# Design review: a nanobody against a Paenibacillus DUF4258 protein

The target is a DUF4258 domain-containing protein from Paenibacillus, or possibly one domain of it.

Target sequence: MKERQKGYARKALDKKFVRLVPDEEEQLDIGFADDIEREDSYSWVYEYKGKWVMLTYHLDTKEVMVSVAKTRQAF

Starting nanobody: QVQLQESGGGLVAAGGSLRLSCAASGNIFEILIMGWYRQAPGKERELVASINIFGDTTYADSVKGRFTISRDNAKNTVYLAMASLKPEDTAVYYCAAESSRTPVDDDDGDDDDYYWGQGTQVTVSS

Predicted starting complex, target first:
């Protein structure tokens, strides 16, 4: 994924992230999510309230997908 | 597919209270965020309150301290308890649900992100 596409992906992921973590102090405590960069997608992974959350931007569909699991290995 | 059904609207005197309900059915595991929007005649639809799968809530400044959003896990139902109602709260109130998959587009994101109910009228008389 090119840097320009990654910049757009980050904005899209942040928009979804703030809706799932609306408190600013908690947003800052999470800080930056772990990221997973692939050719056609970009993801953030973080732990929140006892669950693992993955936010994925798909370049081809221009969609953000949210996945929630009990363990990080589920991703 | 998710279906949303609102209830609980009506006519109430200023200072009064109402409780709106929104029952979700269908693929309820796709729902990450449920909420209430309202639209008064000649105005844009605005967020009133939302609650996510983690229990986090968000309120418009105009309703903070007066409205409370909550969920009933057993009924897949979200409630909006409205107290100290004012005439400016008069609007059609829409239940909305955001799915786990959403398109990203500046113009389409808000409307395409949500399943919508048909709306319920709340009228607050002075």

The site spans a helical stretch from target Y8 to L20, loop residues including P22 and K49, and strands carrying Y48, Y57 and K62 through V68. Numbering is sequential along each chain and follows no antibody scheme.

Nothing here is measured in a lab: every structure and effect comes from computational prediction. Each mutant is built on and compared with the template, the best design so far. All replacements are in the binder.

## 1. S100I+D113P

In CDR3, S100 lies against target V66 and pairs with its backbone, while D113 has no stable contact. With both replacements, predicted affinity rises, and the mutant becomes the template.

I100 keeps the backbone pairing and P113 stays off the target. The salt bridge from binder E98 to target K16 is lost, as is the hydrogen bond from binder Y114 to R19. These contacts do not explain the gain, and neither replacement can be credited alone.

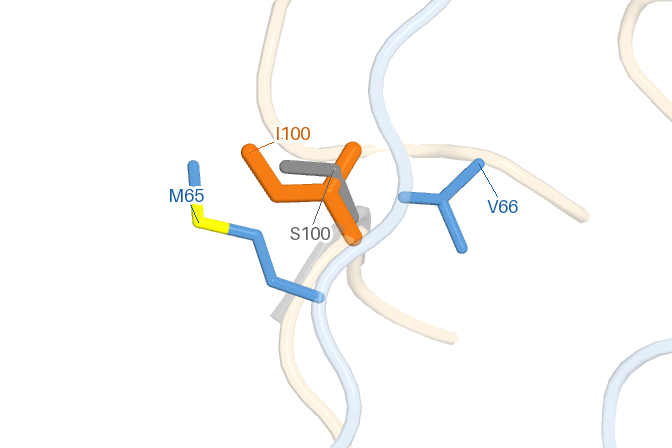
S100I beside target M65 and V66, with the old side chain gray, the new one orange and target residues blue. Each close-up shows one of several predicted models, with close polar atoms joined by dashes; the description keeps to bonds found in a majority of the models.

## 2. I33W

I33, in CDR1, rests against target R19. In silico, I33W should raise affinity, and it is carried forward.

W33 also rests on R19. Binder N52 gains a hydrogen bond to the R19 backbone, and binder E98 moves its salt bridge from R19 to K16. The broad indole plausibly covers arginine better than isoleucine does and helps settle its neighbors.

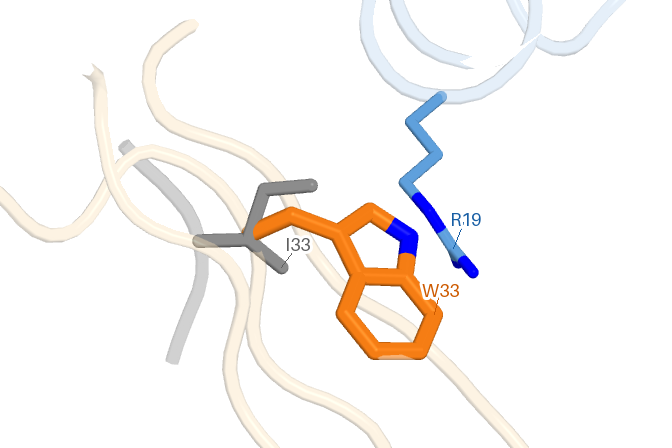
I33W beside target R19.

## 3. W33F+T58L

W33 covers target R19, and T58 in CDR2 touches target P22. Compared with the template, this mutant shows a large predicted loss of affinity and is discarded.

F33 still meets R19, but L58 makes no lasting contact. Binder N52 loses its bond to the R19 backbone, and binder D111 loses its salt bridge to R19. The smaller ring, the lost P22 contact or both could be responsible.

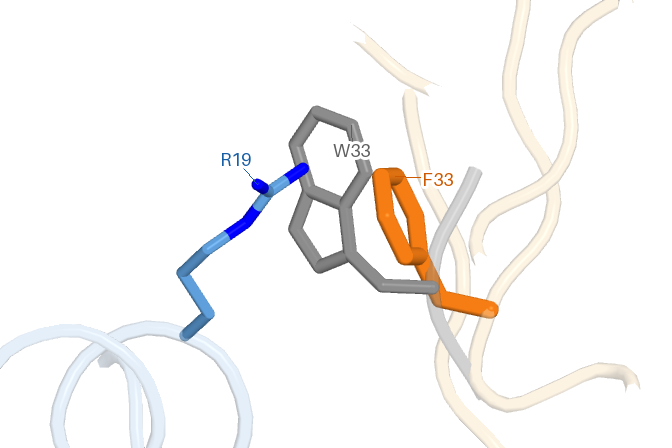
W33F beside target R19.

## 4. D112N

D112, in CDR3, only grazes target R19. What D112N produces in the model is essentially unaltered binding, so the template stays.

N112 is just as peripheral, suggesting that the charge here contributes little despite the nearby arginine.

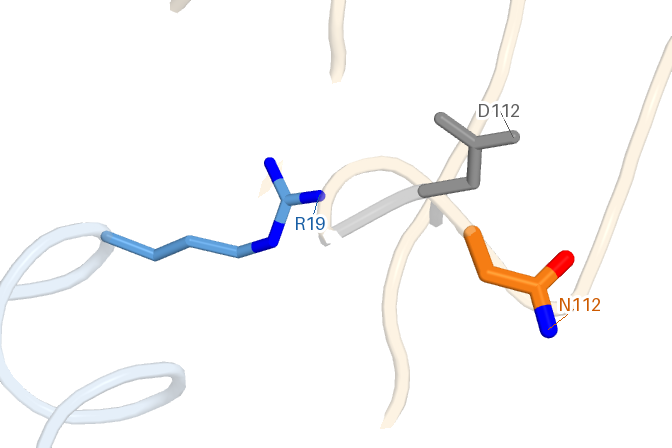
D112N beside target R19.

## 5. F54R+D111E

F54, in CDR2, sits among target L20, Y48 and K51. D111, in CDR3, forms a salt bridge and a backbone hydrogen bond with target R19. The predicted change in binding is a steep decrease, and the pair is dropped.

The model cannot place this mutant reliably, so its contacts are unknown. Arginine would bring positive charge to a largely nonpolar patch edged by lysines, a plausible cause that this pair alone cannot establish.

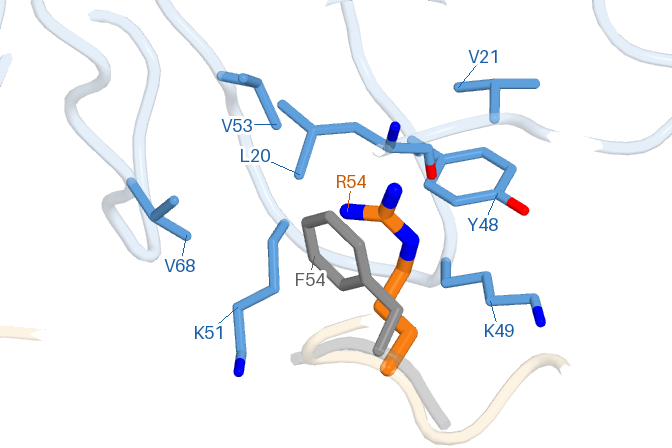
F54R laid onto the template's pose, with target residues including L20, Y48, K49 and K51.

## 6. G109P

G109, in CDR3, brushes target K15. When proline goes in, predicted affinity holds, and the template is unchanged.

P109 remains at the margin of K15, and binder E98 regains its salt bridge to R19. The loop apparently does not need glycine's flexibility here.

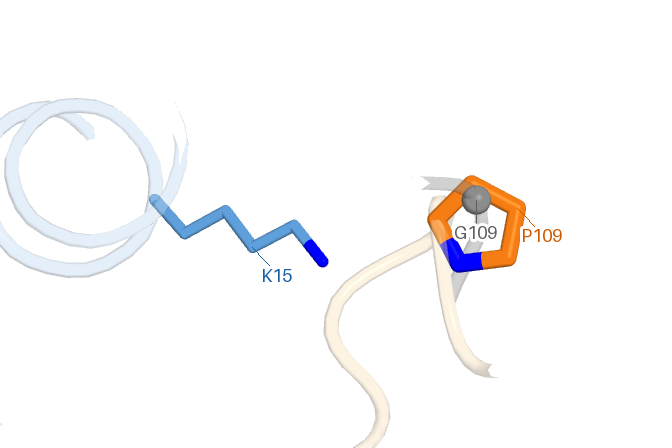
G109P beside target K15.

## 7. D111E

D111 holds target R19 through both its charge and a backbone hydrogen bond. On its own, D111E should leave affinity about the same, and it is not adopted.

E111 keeps the hydrogen bond and leans on target K15, but gives up the salt bridge, which therefore seems dispensable. This result points to F54R as the main problem in mutant 5.

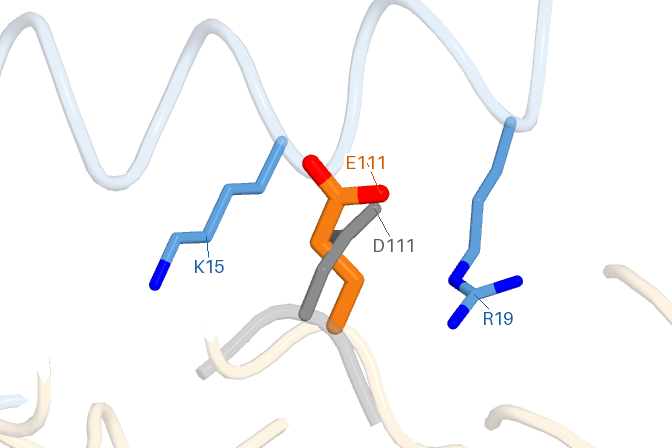
D111E beside target K15 and R19.

## 8. D56Y

D56, in CDR2, touches target P22, hydrogen-bonds to Y48 and forms a salt bridge with K49, although the like-charged E26 is close. Relative to the template, D56Y shows a large loss of computed affinity and is set aside.

Y56 lies against target P22 and D23, with no link to Y48 or K49. Losing those polar partners probably costs far more than escaping E26 returns.

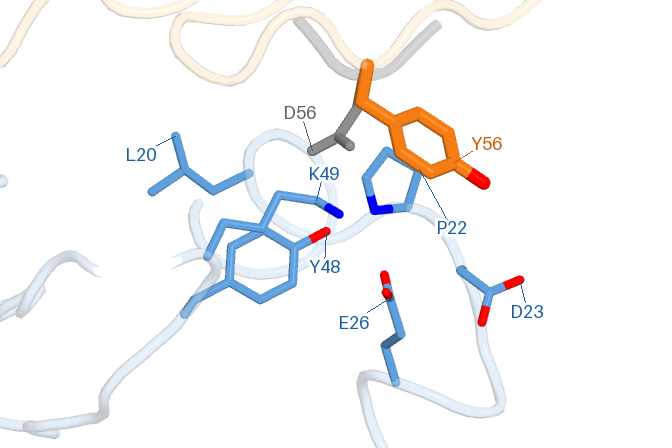
D56Y among target residues including P22, D23, E26, Y48 and K49.

## 9. I100N+R101K

I100 touches target M65 and pairs with the V66 backbone. R101 lies along target E63 and M65, forming a salt bridge with E63. Together the replacements give about the same predicted binding, so the template stands.

N100 loses the M65 contact but keeps the backbone pairing, and K101 reproduces arginine's contacts. Backbone pairing and a positive charge seem to matter more here than the exact side chains.

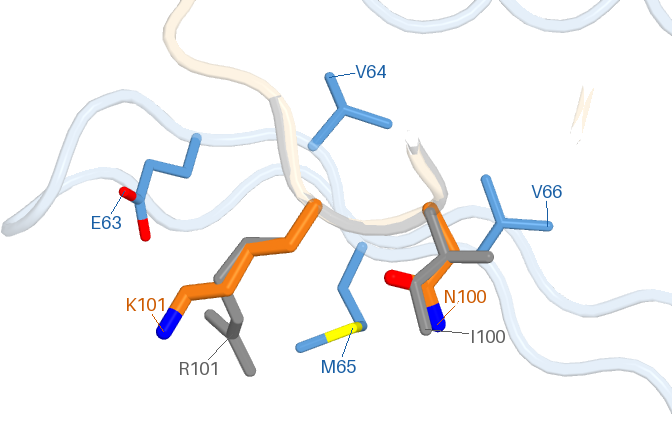
I100N and R101K beside target E63, V64, M65 and V66.

## 10. D112E

D112 sits at the fringe of target R19. The computed change in binding for D112E is negligible, and the template is retained.

The longer acid still makes only glancing contact. As with asparagine, the position appears too peripheral to matter much.

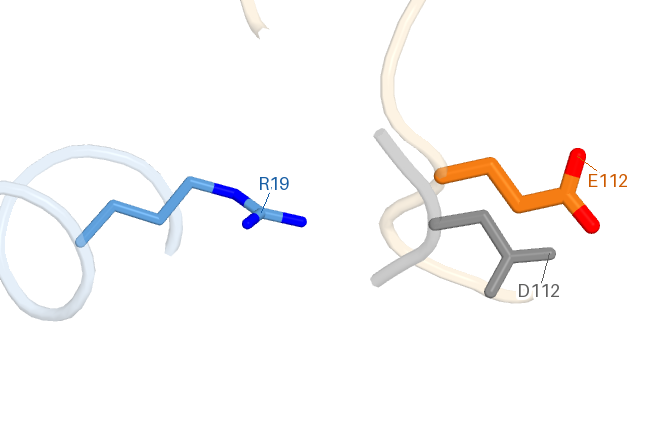
D112E beside target R19.

## 11. S99N+D110Y

In CDR3, S99 has a backbone hydrogen bond with target K16, and D110 has one with target K15. With both replaced, modelled affinity holds, and neither is kept.

N99 preserves its bond, while Y110 merely skims K15. The added ring seems to find no useful surface, and the lost bond has no evident cost.

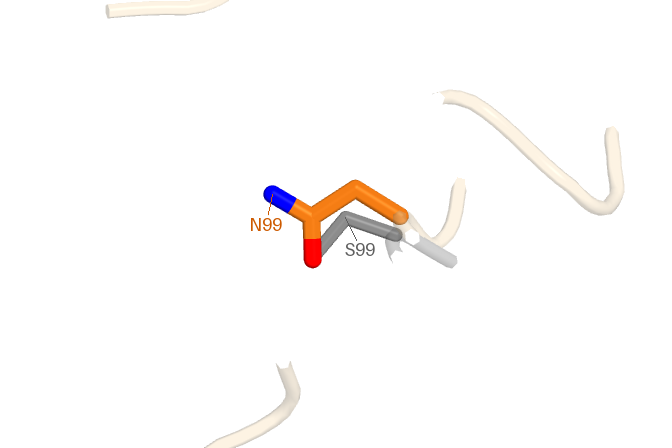
S99N, with no target residue near enough to be drawn.

## 12. F54Q+V104M

F54 occupies the patch formed by target L20, Y48 and K51. V104, in CDR3, nestles among target Y8, A12, Y57, K62 and E63 and pairs with the K62 backbone. In silico, this combination should lower affinity sharply, and it is discarded.

No reliable binding arrangement emerges. Glutamine removes an aromatic surface, and methionine may crowd a space that suits valine. The outcome agrees with mutant 5 on the value of F54, but the two effects cannot be separated.

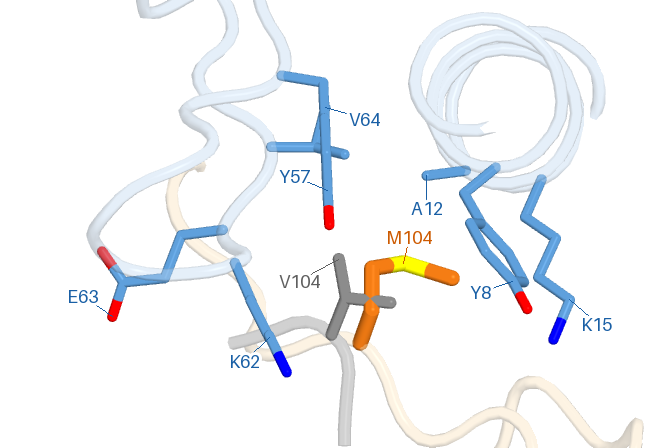
V104M among target residues including Y8, A12, Y57, K62 and E63.

## 13. L32G+I53V

L32, in CDR1, contacts target K16, L20 and V66, and I53, in CDR2, also presses against L20. Against the template, the mutant shows a large drop in predicted affinity and goes no further.

Both smaller residues only just reach L20. Stripping nonpolar cover from this leucine is the likely cause, though glycine may also loosen CDR1, and each replacement's share is unknown.

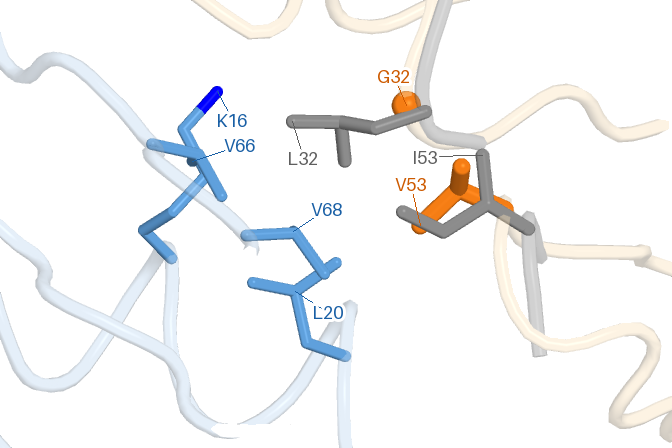
L32G and I53V beside target K16, L20, V66 and V68.

## 14. D107V

D107, in CDR3, makes only faint contact with target K15. What D107V produces is tighter predicted binding, and it becomes the template.

V107 settles against target Y8, A12 and K11 and forms a backbone hydrogen bond with K15. Binder D106 and G109 gain such bonds to K15 too, while V104 loses some contact with K62 and E63. Valine probably suits this helix face because the ring, methyl group and lysine stem offer a nonpolar surface that aspartate leaves unused.

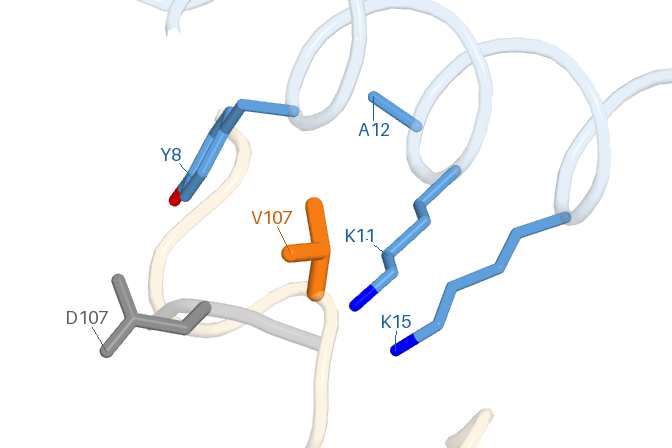
D107V beside target Y8, K11, A12 and K15.

## 15. G109K

G109 now has a backbone hydrogen bond with target K15. The predicted change in binding for G109K is essentially none, so the template remains.

K109 keeps that bond, which needs no particular side chain. Together with the proline result, this suggests a tolerant position.

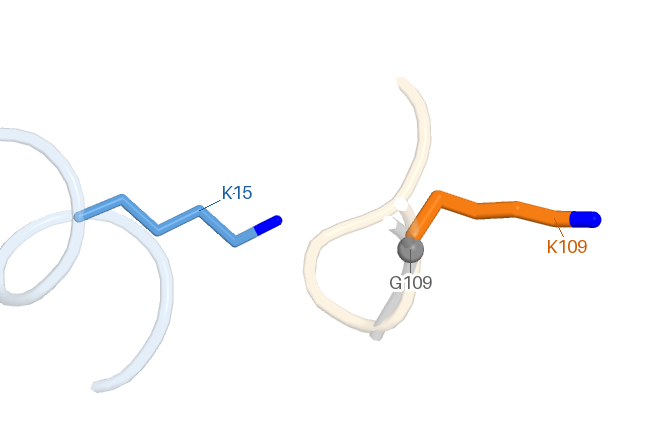
G109K beside target K15.

## 16. D56E+D111E

D56 touches target P22 and bonds with Y48 and K49, while D111 touches target K15 and holds R19. When both acids are lengthened, predicted affinity falls, and the template is kept.

E56 retains the Y48 and K49 bonds but sits near the like-charged target E26. E111 keeps only its backbone hydrogen bond to R19. Because D111E is neutral on an earlier template, D56E is the likelier cause, although it is never tested alone.

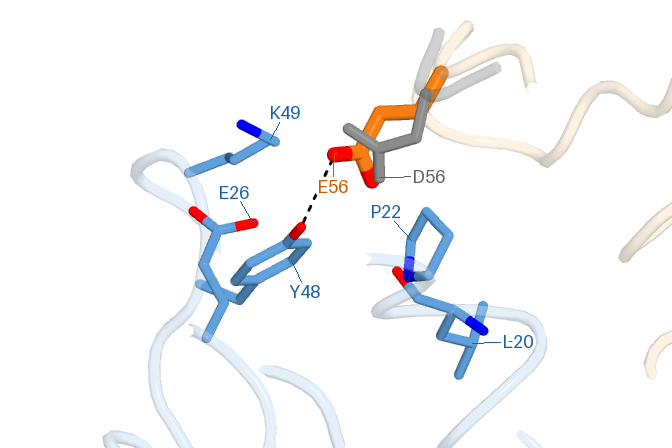
D56E among target L20, P22, E26, Y48 and K49.

## The final design and what the target favors

The best design is mutant 14, which carries I33W+S100I+D107V+D113P. Its interface is modelled with confidence, and its predicted binding is far better than that of the starting nanobody.

Final sequence: QVQLQESGGGLVAAGGSLRLSCAASGNIFEILWMGWYRQAPGKERELVASINIFGDTTYADSVKGRFTISRDNAKNTVYLAMASLKPEDTAVYYCAAESIRTPVDDVDGDDDPYYWGQGTQVTVSS

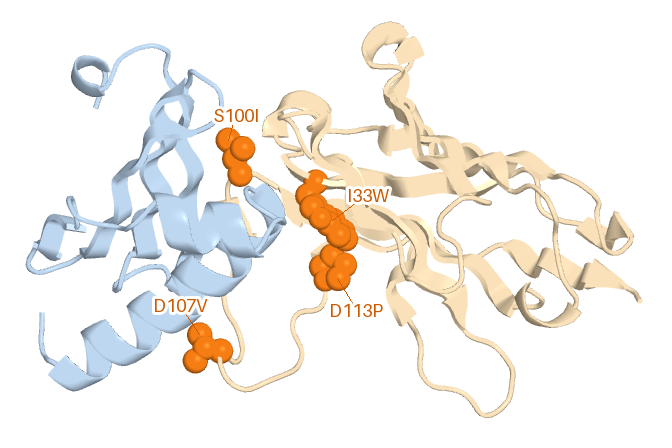
The final complex, with the target pale blue, the binder pale orange and side chains that differ from the start as orange spheres.

The predictions favor nonpolar cover along the target's helix: tryptophan at binder position 33 against R19, and valine at 107 against Y8, K11 and A12. They also favor keeping binder L32, I53 and F54 around target L20, T58 beside P22, and V104 near Y8 and Y57, although this evidence comes from paired replacements.

Among polar contacts, the model prefers aspartate at binder 56, where it reaches target Y48 and K49. The backbone pairing of binder 100, 102 and 104 with target V66, V64 and K62 is worth preserving, as is a positive residue at 101 facing E63. Binder positions 99 and 109 through 112 tolerate the replacements tried but offer no predicted gain.

The changes to avoid, on these predictions, are a polar or positive residue at 54, smaller side chains around target L20, W33F combined with T58L, and tyrosine or probably glutamate at 56.